User: How can a small helical protein grip a surface where greasy side chains, which favor burial, lie among acidic ones, which favor water or a charged partner? That is the problem at this site on an SMI1/KNR4 family protein from Hymenobacter.

Target: MNATQQIIQALLTDLVAERPGYYLICPASEQALATFEQRAAAQGVPAEVTQQLVDFYEVANAFSYEFCLGFFSCDDVLIFEWWPHKELWLSLGDMDVIRWSAGKFCMGDASNVSYSAADEYATLLELLVGCSRYIKEMEATEPEEGNDV

Starting minibinder, 81 residues: MSEKLKELLKEKREKFKEEFPDDPDAIEIGDEAIDRILNGEDAADVVLEIIKKYAKEKKMTSKLFKLLIELLRDYVEIRNQ

The predicted pose of the binder on its target:
């Protein structure tokens, strides 16, 4: 596990620690990774982008957290479906789409429900740090659920 | 377009009606996407354009968004067979 992967592992472990036993951090299988790499190479995805995603998938495949993050399995057919527009689609939350687009990793609102604004990051790691910070801030400021009826 | 894909799209039309019994706008949005795909437009392009169009009009909900993405996933899986 390289240094970037160690940071990713720590970020995701810290994030799921808020709800122990509820979320899994499970690496992709060798077969799923091989499928992803073959597709990325066939499409001509920049090698540095492919490597960042492989580093992530070797730590966590199909990672989900609450309604905010819903990463595709790395062998999901949808990841490359918008590649004619030079976009990789990586995660679907309730309304948020994490993509690689126009040379950047970003999270954008894919609907008219405003749960997030588009944030752009040069690297996947920076995006993951940003997502973790945003989620933790949101959880720290959320009102307590009041079910009094 | 294959007969399997045409049958999928017919089933998806009914799925939008089932999921949105009290939301005729959502049904019409689903029908618009399906009609454009049946007319030969690229399914991923249609779904993306529909999401962007109706997000600007404040008509895109989380449920509608997820159903459009599920439509595309099912379409692509059959297309790739």
């Amino acid at each position: 596990m390289n240094a970037t992967q160690q940071i990713i592992q720590a970020l995701l472990t810290d994030l799921v620690a808020e709800r122990p036993g509820y979320y899994l951090i499970c690496p992709a299988s060798e077969q799923a990774l091989a499928t992803f790499e073959q597709r990325a190479a066939a499409q001509g995805v920049p090698a540095e982008v492919t490597q960042q995603l492989v580093d992530f998938y070797e730590v966590a495949n199909a990672f989900s957290y609450e309604f905010c993050l819903g990463f595709f399995s790395c062998d999901d057919v949808l990841i490359f479906e918008w590649w004619p527009h030079k976009e990789l689609w990586l995660s679907l939350g309730d309304m948020d789409v994490i993509r690689w687009s126009a040379g950047k990793f970003c999270m954008g609102d894919a609907s008219n429900v405003s749960y997030s604004a588009a944030d752009e990051y040069a690297t996947l790691l920076e995006l993951l740090v940003g997502c973790s910070r945003y989620i933790k801030e949101m959880e720290a400021t959320e009102p307590e659920e009041g079910n009094d009826v | 377009m294959s007969e399997k894909l045409k049958e999928l799209l017919k089933e998806k039309r009914e799925k939008f009606k089932e999921e949105f019994p009290d939301d005729p706008d959502a049904i019409e949005i689903g029908d618009e996407a399906i009609d454009r795909i049946l007319n030969g437009e690229d399914a991923a392009d249609v779904v993306l354009e529909i999401i962007k169009k109706y997000a600007k009009e404040k008509k895109m909900t989380s449920k509608l968004f997820k159903l459009l993405i599920e439509l595309l996933r099912d379409y692509v899986e059959i297309r790739n067979q």

Advisor: All structures and binding effects here are computed, and none is measured. The binder's third and fourth helices cover the target's Leu78, Trp82, Trp89 and Leu92. Binder Arg73, Arg79 and Lys66 form salt bridges with target Asp76, Glu81 and Asp94, respectively.

User: What happens with p.Glu57Gln, p.Lys58Gly and p.Ile69Val?

Advisor: Predicted binding is weaker than for the starting design, which stays. Binder positions 57 and 58 make no lasting target contact before or after. Val69, in helix 4, still meets target Leu92, with one carbon fewer. The three effects cannot be separated here.

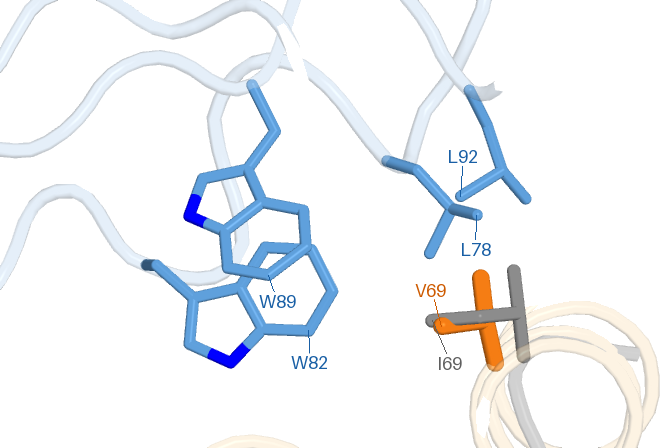
The p.Ile69Val replacement near target Trp89 and Leu92, with the old side chain gray, the new one orange and target residues blue. Throughout, dashed lines are the polar contacts of just the one model drawn; the text goes by what most predictions agree on, which may be fewer bonds.

User: What about p.Ile51Met, p.Ile69Leu and p.Leu72Asn?

Advisor: This design is far less likely to bind, by the model, and has no reliable placement on the target. The original residues touch target Ala110, Leu92 and the Leu78–Trp82 pair, respectively. A polar asparagine may suit that greasy pair poorly, though any of the replacements could contribute.

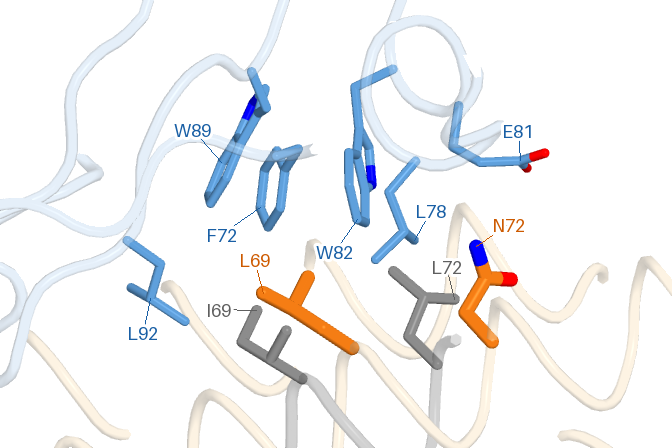
The p.Ile69Leu and p.Leu72Asn replacements near target Leu78, Trp82 and Leu92.

User: And p.Ile69Val alone?

Advisor: It ranks worse than the starting design. Both side chains rest on target Leu92, so the contact partner doesn't explain the loss. Isoleucine's extra carbon probably fills the space better.

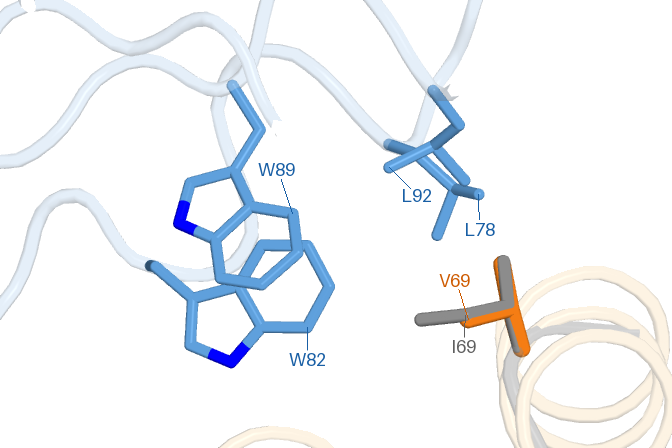
The p.Ile69Val replacement with target Leu78, Trp82, Trp89 and Leu92.

User: How do p.Lys10Glu, p.Leu48Arg and p.Phe65Leu fare?

Advisor: They outperform the start in silico, and all three enter the best design so far. In helix 3, Arg48 trades leucine's contact with target Trp89 for His85 and a salt bridge to Glu87, while keeping Trp82. Arginine can lay its stem on a ring and offer its charge beyond. Binder Leu65 keeps target Leu92 but loses Ala110, and position 10 stays off the interface. The bridge is a plausible but unproven source of the gain.

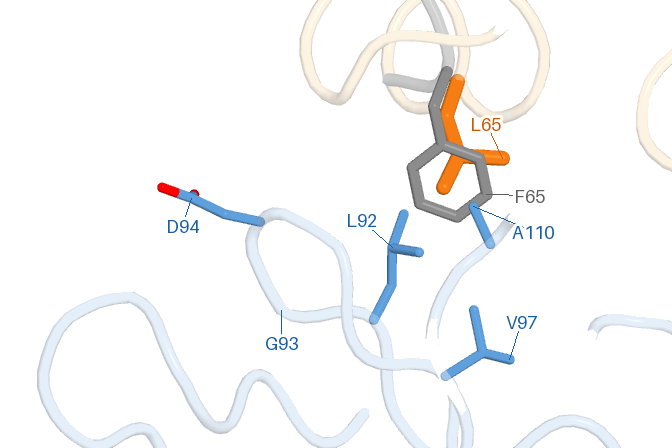
The p.Phe65Leu replacement near target Leu92 and Ala110.

User: What do p.Lys66Trp, p.Leu72Trp and p.Val76Glu do?

Advisor: They are predicted to diminish binding sharply. Binder Trp66 touches target Leu92 but forfeits the bridge to Asp94. Binder Trp72 leaves target Trp82 for Val77 and Glu81, keeping Leu78. Binder Glu76 loses valine's contacts with target Val77 and Glu81, perhaps through charge repulsion, and binder Arg79 loses its bridge too.

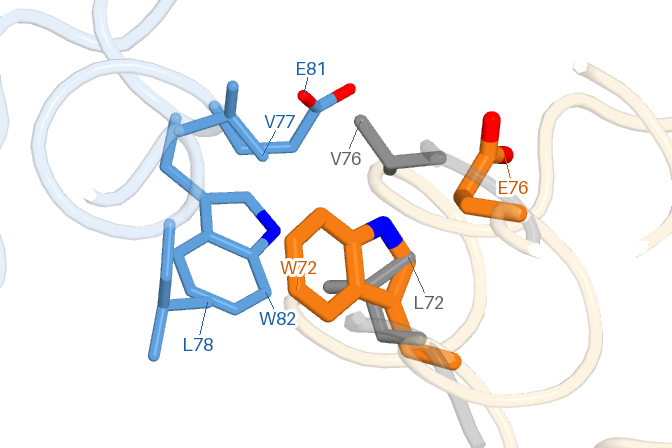
The p.Leu72Trp and p.Val76Glu replacements near target Val77, Leu78, Glu81 and Trp82.

User: Does p.Lys58Gly matter by itself?

Advisor: Predicted binding is essentially unchanged, and it is not carried forward. Neither residue at this binder loop position holds onto the target, although binder Lys56 now reaches target Val113.

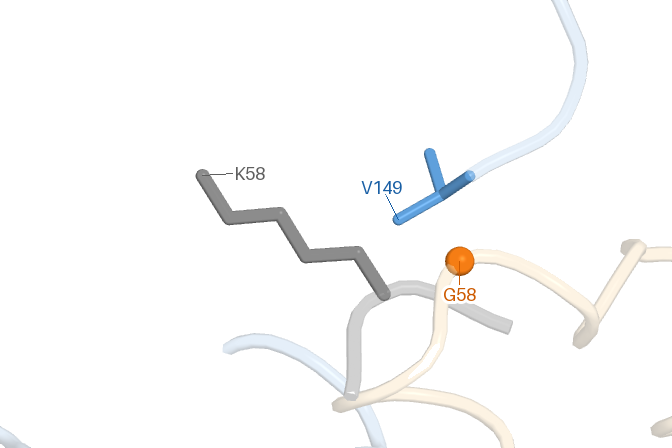
The p.Lys58Gly replacement with target Val149.

User: What follows from p.Ala44Gly, p.Ile51Val and p.Leu72His?

Advisor: The design ranks far worse than the best design so far. Binder Gly44 retains the backbone hydrogen bond to target Trp82 but loses alanine's packing there and on Glu81. Binder position 51 only grazes the target either way. Binder His72 keeps target Leu78 and Trp82 and adds Glu81, so its polarity may matter more than its reach. Glycine could also loosen helix 3.

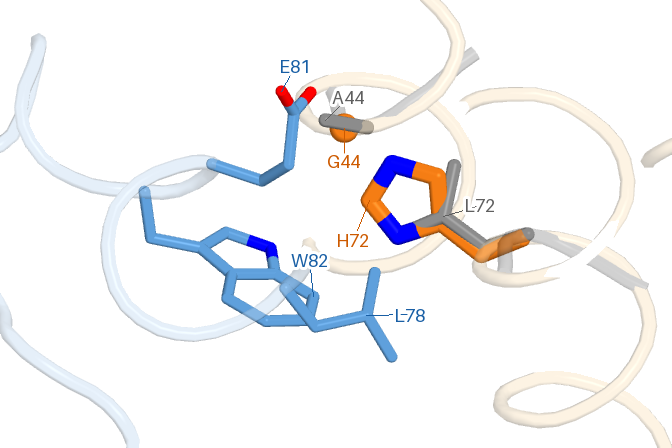
The p.Leu72His and p.Ala44Gly replacements near target Leu78, Glu81 and Trp82.

User: And p.Arg73Ile?

Advisor: Predicted binding is much weaker, and no dependable pose emerges. From helix 4, Arg73 pairs with target Asp76 and lies against Leu78. Isoleucine has neither the charge nor the length, suggesting that this arginine anchors the binder.

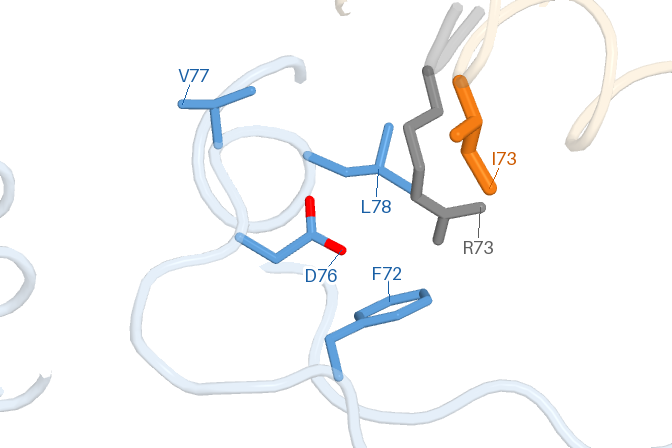
The p.Arg73Ile replacement near target Asp76 and Leu78.

User: What does p.Leu72Phe do?

Advisor: It is predicted to boost binding and joins the best design so far. Phenylalanine keeps leucine's contacts with target Leu78 and Trp82 and adds Glu81. Its flat, nonpolar ring probably covers this patch more fully. Binder Ile51 and Met60 also settle against target Trp89 and Met95, while binder Ala44 leaves target Glu81.

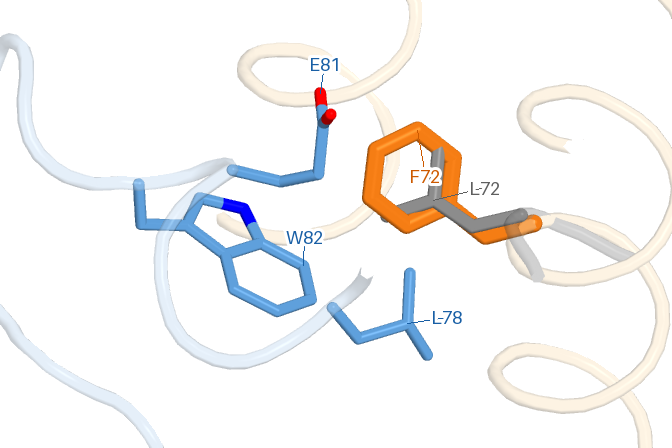
The p.Leu72Phe replacement with target Leu78, Glu81 and Trp82.

User: How about p.Arg48Val?

Advisor: It underperforms heavily in silico. Valine still touches target Trp82 but loses His85 and the Glu87 bridge, supporting a role for arginine's reach and charge. Binder Ile69 gains target Trp82, while binder Met60 loses target Met95.

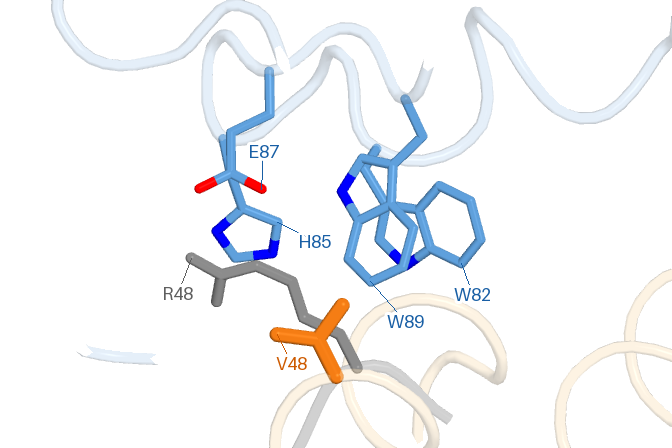
The p.Arg48Val replacement near target Trp82, His85 and Glu87.

User: What comes of p.Lys56Gln, p.Arg73Leu and p.Arg79Ile?

Advisor: By the model, this design is much less likely to bind, and its position is uncertain. The replacements remove the lysine touching target Val113 and the arginines bridging to target Asp76 and Glu81. Losing binder Arg73 might suffice, given the isoleucine result.

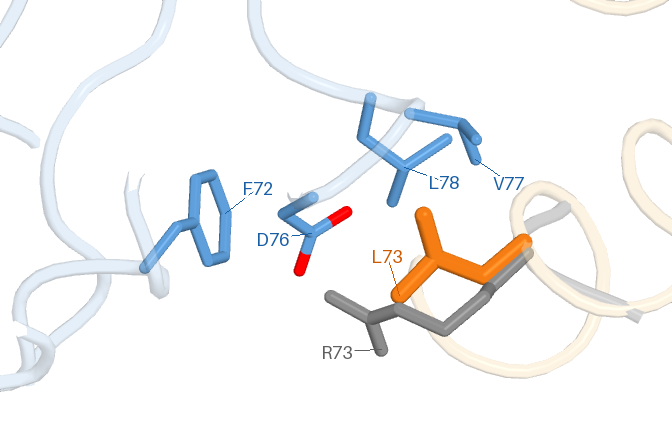
The p.Arg73Leu replacement, laid onto the earlier design's pose, near target Asp76 and Leu78.

User: And p.Lys66His, p.Asp74Glu and p.Glu77Ile?

Advisor: Predicted binding is stronger, and this becomes the best design so far. Binder His66 exchanges the salt bridge for packing on target Leu92 and hydrogen bonds to the backbone of target Gly93 and Asp94. A ring with polar nitrogens can do both jobs. Binder Glu74, like the aspartate, makes no stable contact, and Ile77 newly brushes target Val77. Binder Ser62 and Leu65 gain contact with target Met95. The credit belongs to the set.

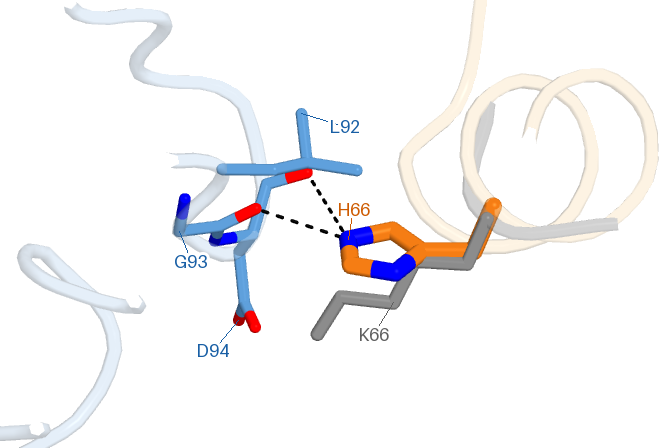
The p.Lys66His replacement with target Leu92, Gly93 and Asp94.

User: What about p.Lys58Gln, p.Ile69Ala and p.Phe72Tyr?

Advisor: The design ranks far worse and lacks a trustworthy pose. Binder position 58 has no contact to lose, but alanine strips most of the side chain facing target Leu92, and tyrosine adds a hydroxyl to the ring facing target Leu78 and Trp82. Either could be costly.

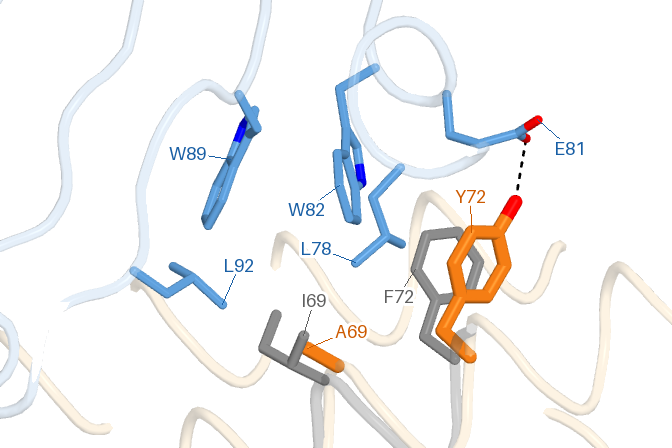
The p.Phe72Tyr and p.Ile69Ala replacements near target Leu78, Trp82 and Leu92.

User: How do p.Ser62Leu, p.Leu65Tyr and p.Phe72Met compare?

Advisor: They are predicted to diminish binding greatly. Binder Leu62 loses serine's hydrogen bond to the target Asp94 backbone and its contact with Met95. Binder Tyr65 swaps target Met95 for Val97, and binder His66 loses its bond to target Gly93. Binder Met72 keeps the ring's partners. Bulkier residues may disturb the fit along the target's loop.

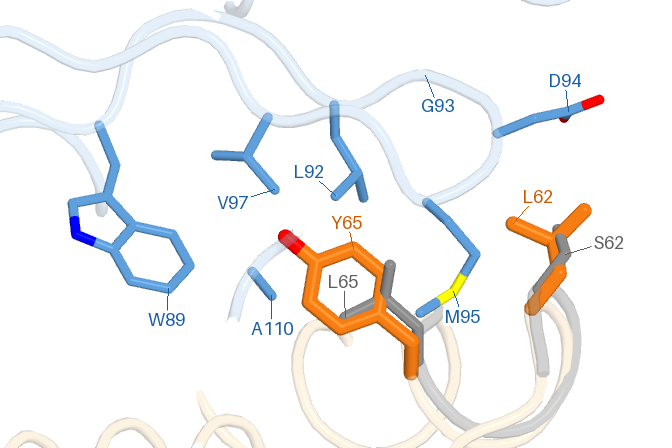
The p.Leu65Tyr and p.Ser62Leu replacements near target Leu92, Asp94, Met95 and Val97.

User: And p.Arg73Tyr?

Advisor: It underperforms the best design so far in silico. Tyrosine preserves the packing on target Leu78 but not the Asp76 bridge, which again points to the value of the charge. Binder Ala55 also loses target Ala110.

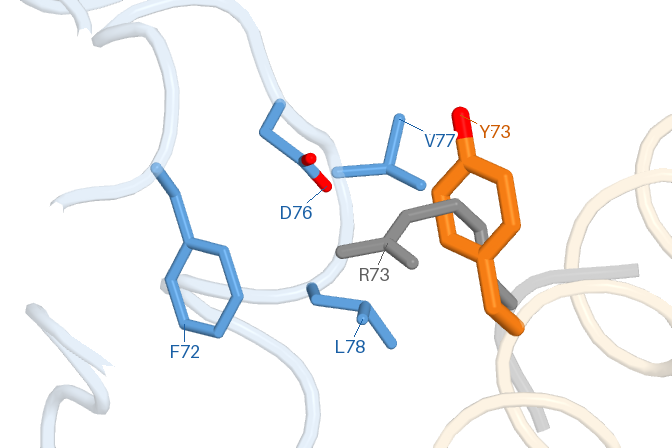
The p.Arg73Tyr replacement near target Asp76 and Leu78.

User: What happens with p.Ser62Tyr, p.Leu65Lys and p.His66Asp?

Advisor: Predicted binding is weaker. Binder Tyr62 lies against target Gly93 and Asp94 without serine's hydrogen bond. Binder Lys65 bonds to the target Gly93 backbone but gives up Leu92 and Met95. Binder Asp66 loses all of histidine's contacts, possibly repelled by target Asp94.

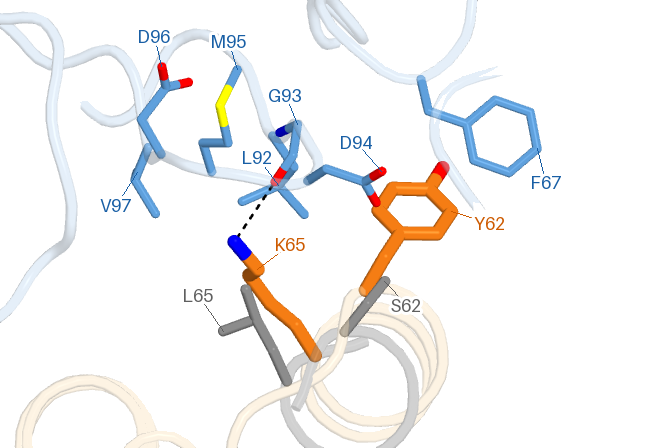
The p.Leu65Lys and p.Ser62Tyr replacements near target Leu92, Gly93, Asp94 and Met95.

User: What of p.Lys58Arg, p.Leu65Ala and p.Ile69Leu?

Advisor: The design ranks far worse, and the binder shifts on the target. Binder Ala65 moves from target Leu92 and Met95 to Ala110 and Ser111, which binder Ala55 loses. Binder Leu69 adds target Trp82 and Trp89, Ser62 switches its hydrogen bond to target Asp109, and position 58 stays free. The new contacts apparently don't compensate for the old fit.

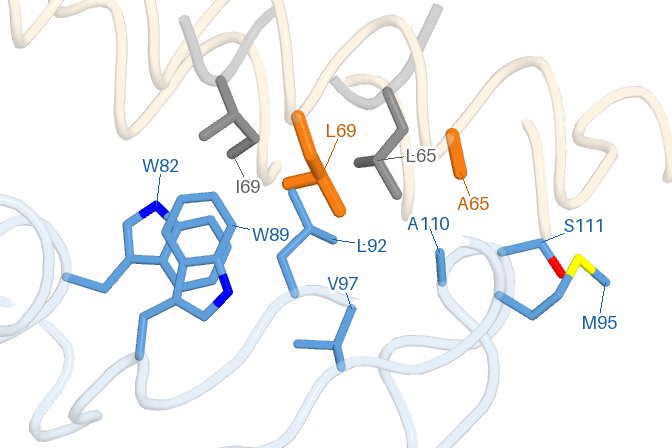
The p.Ile69Leu and p.Leu65Ala replacements near target Trp82, Trp89, Leu92 and Ala110.

User: And p.Ala55Val?

Advisor: It ranks about the same and is not kept. Both helix 3 residues touch target Ala110 and Ser111, so the extra bulk seems merely tolerated.

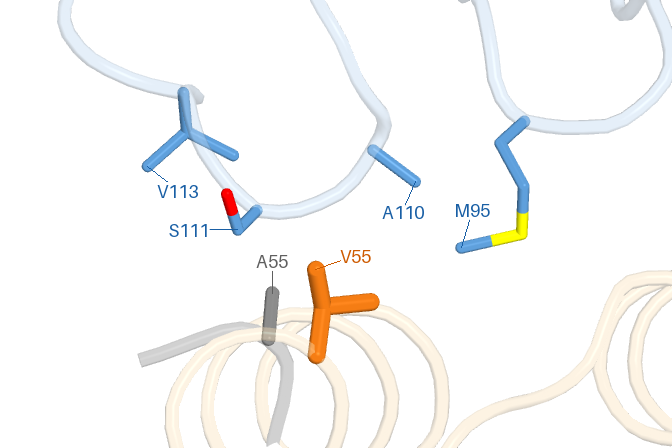
The p.Ala55Val replacement near target Ala110 and Ser111.

User: Which design is best overall?

Advisor: The one combining p.Lys10Glu, p.Leu48Arg, p.Phe65Leu, p.Lys66His, p.Leu72Phe, p.Asp74Glu and p.Glu77Ile. It far outperforms the start in silico, with a confidently predicted interface.

Final sequence: MSEKLKELLEEKREKFKEEFPDDPDAIEIGDEAIDRILNGEDAADVVREIIKKYAKEKKMTSKLLHLLIELFREYVIIRNQ

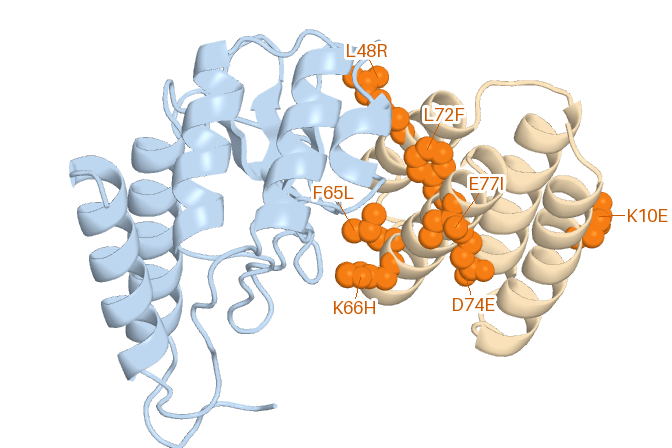
The final complex, with the target pale blue, the binder pale orange and side chains that differ from the start as orange spheres.

User: So what does this target want from a binder?

Advisor: The predictions favor a nonpolar center flanked by arginines. Single replacements support binder Phe72 against target Leu78 and Trp82, Ile69 against target Leu92, and Arg48 and Arg73 paired with target Glu87 and Asp76.

Combined replacements give less certain support to Leu65 on target Leu92 and Met95, small polar Ser62 and His66 bonding to the target's loop backbone, and Val76 and Arg79 beside target Glu81. Binder positions 55 and 58 show some tolerance.

The predictions argue against uncharged residues at binder positions 48 and 73, and against shrinking 69. More tentatively, they disfavor polar or oversized side chains at 72, bulk at 62, and acids at 66 or 76, where the target is already negative.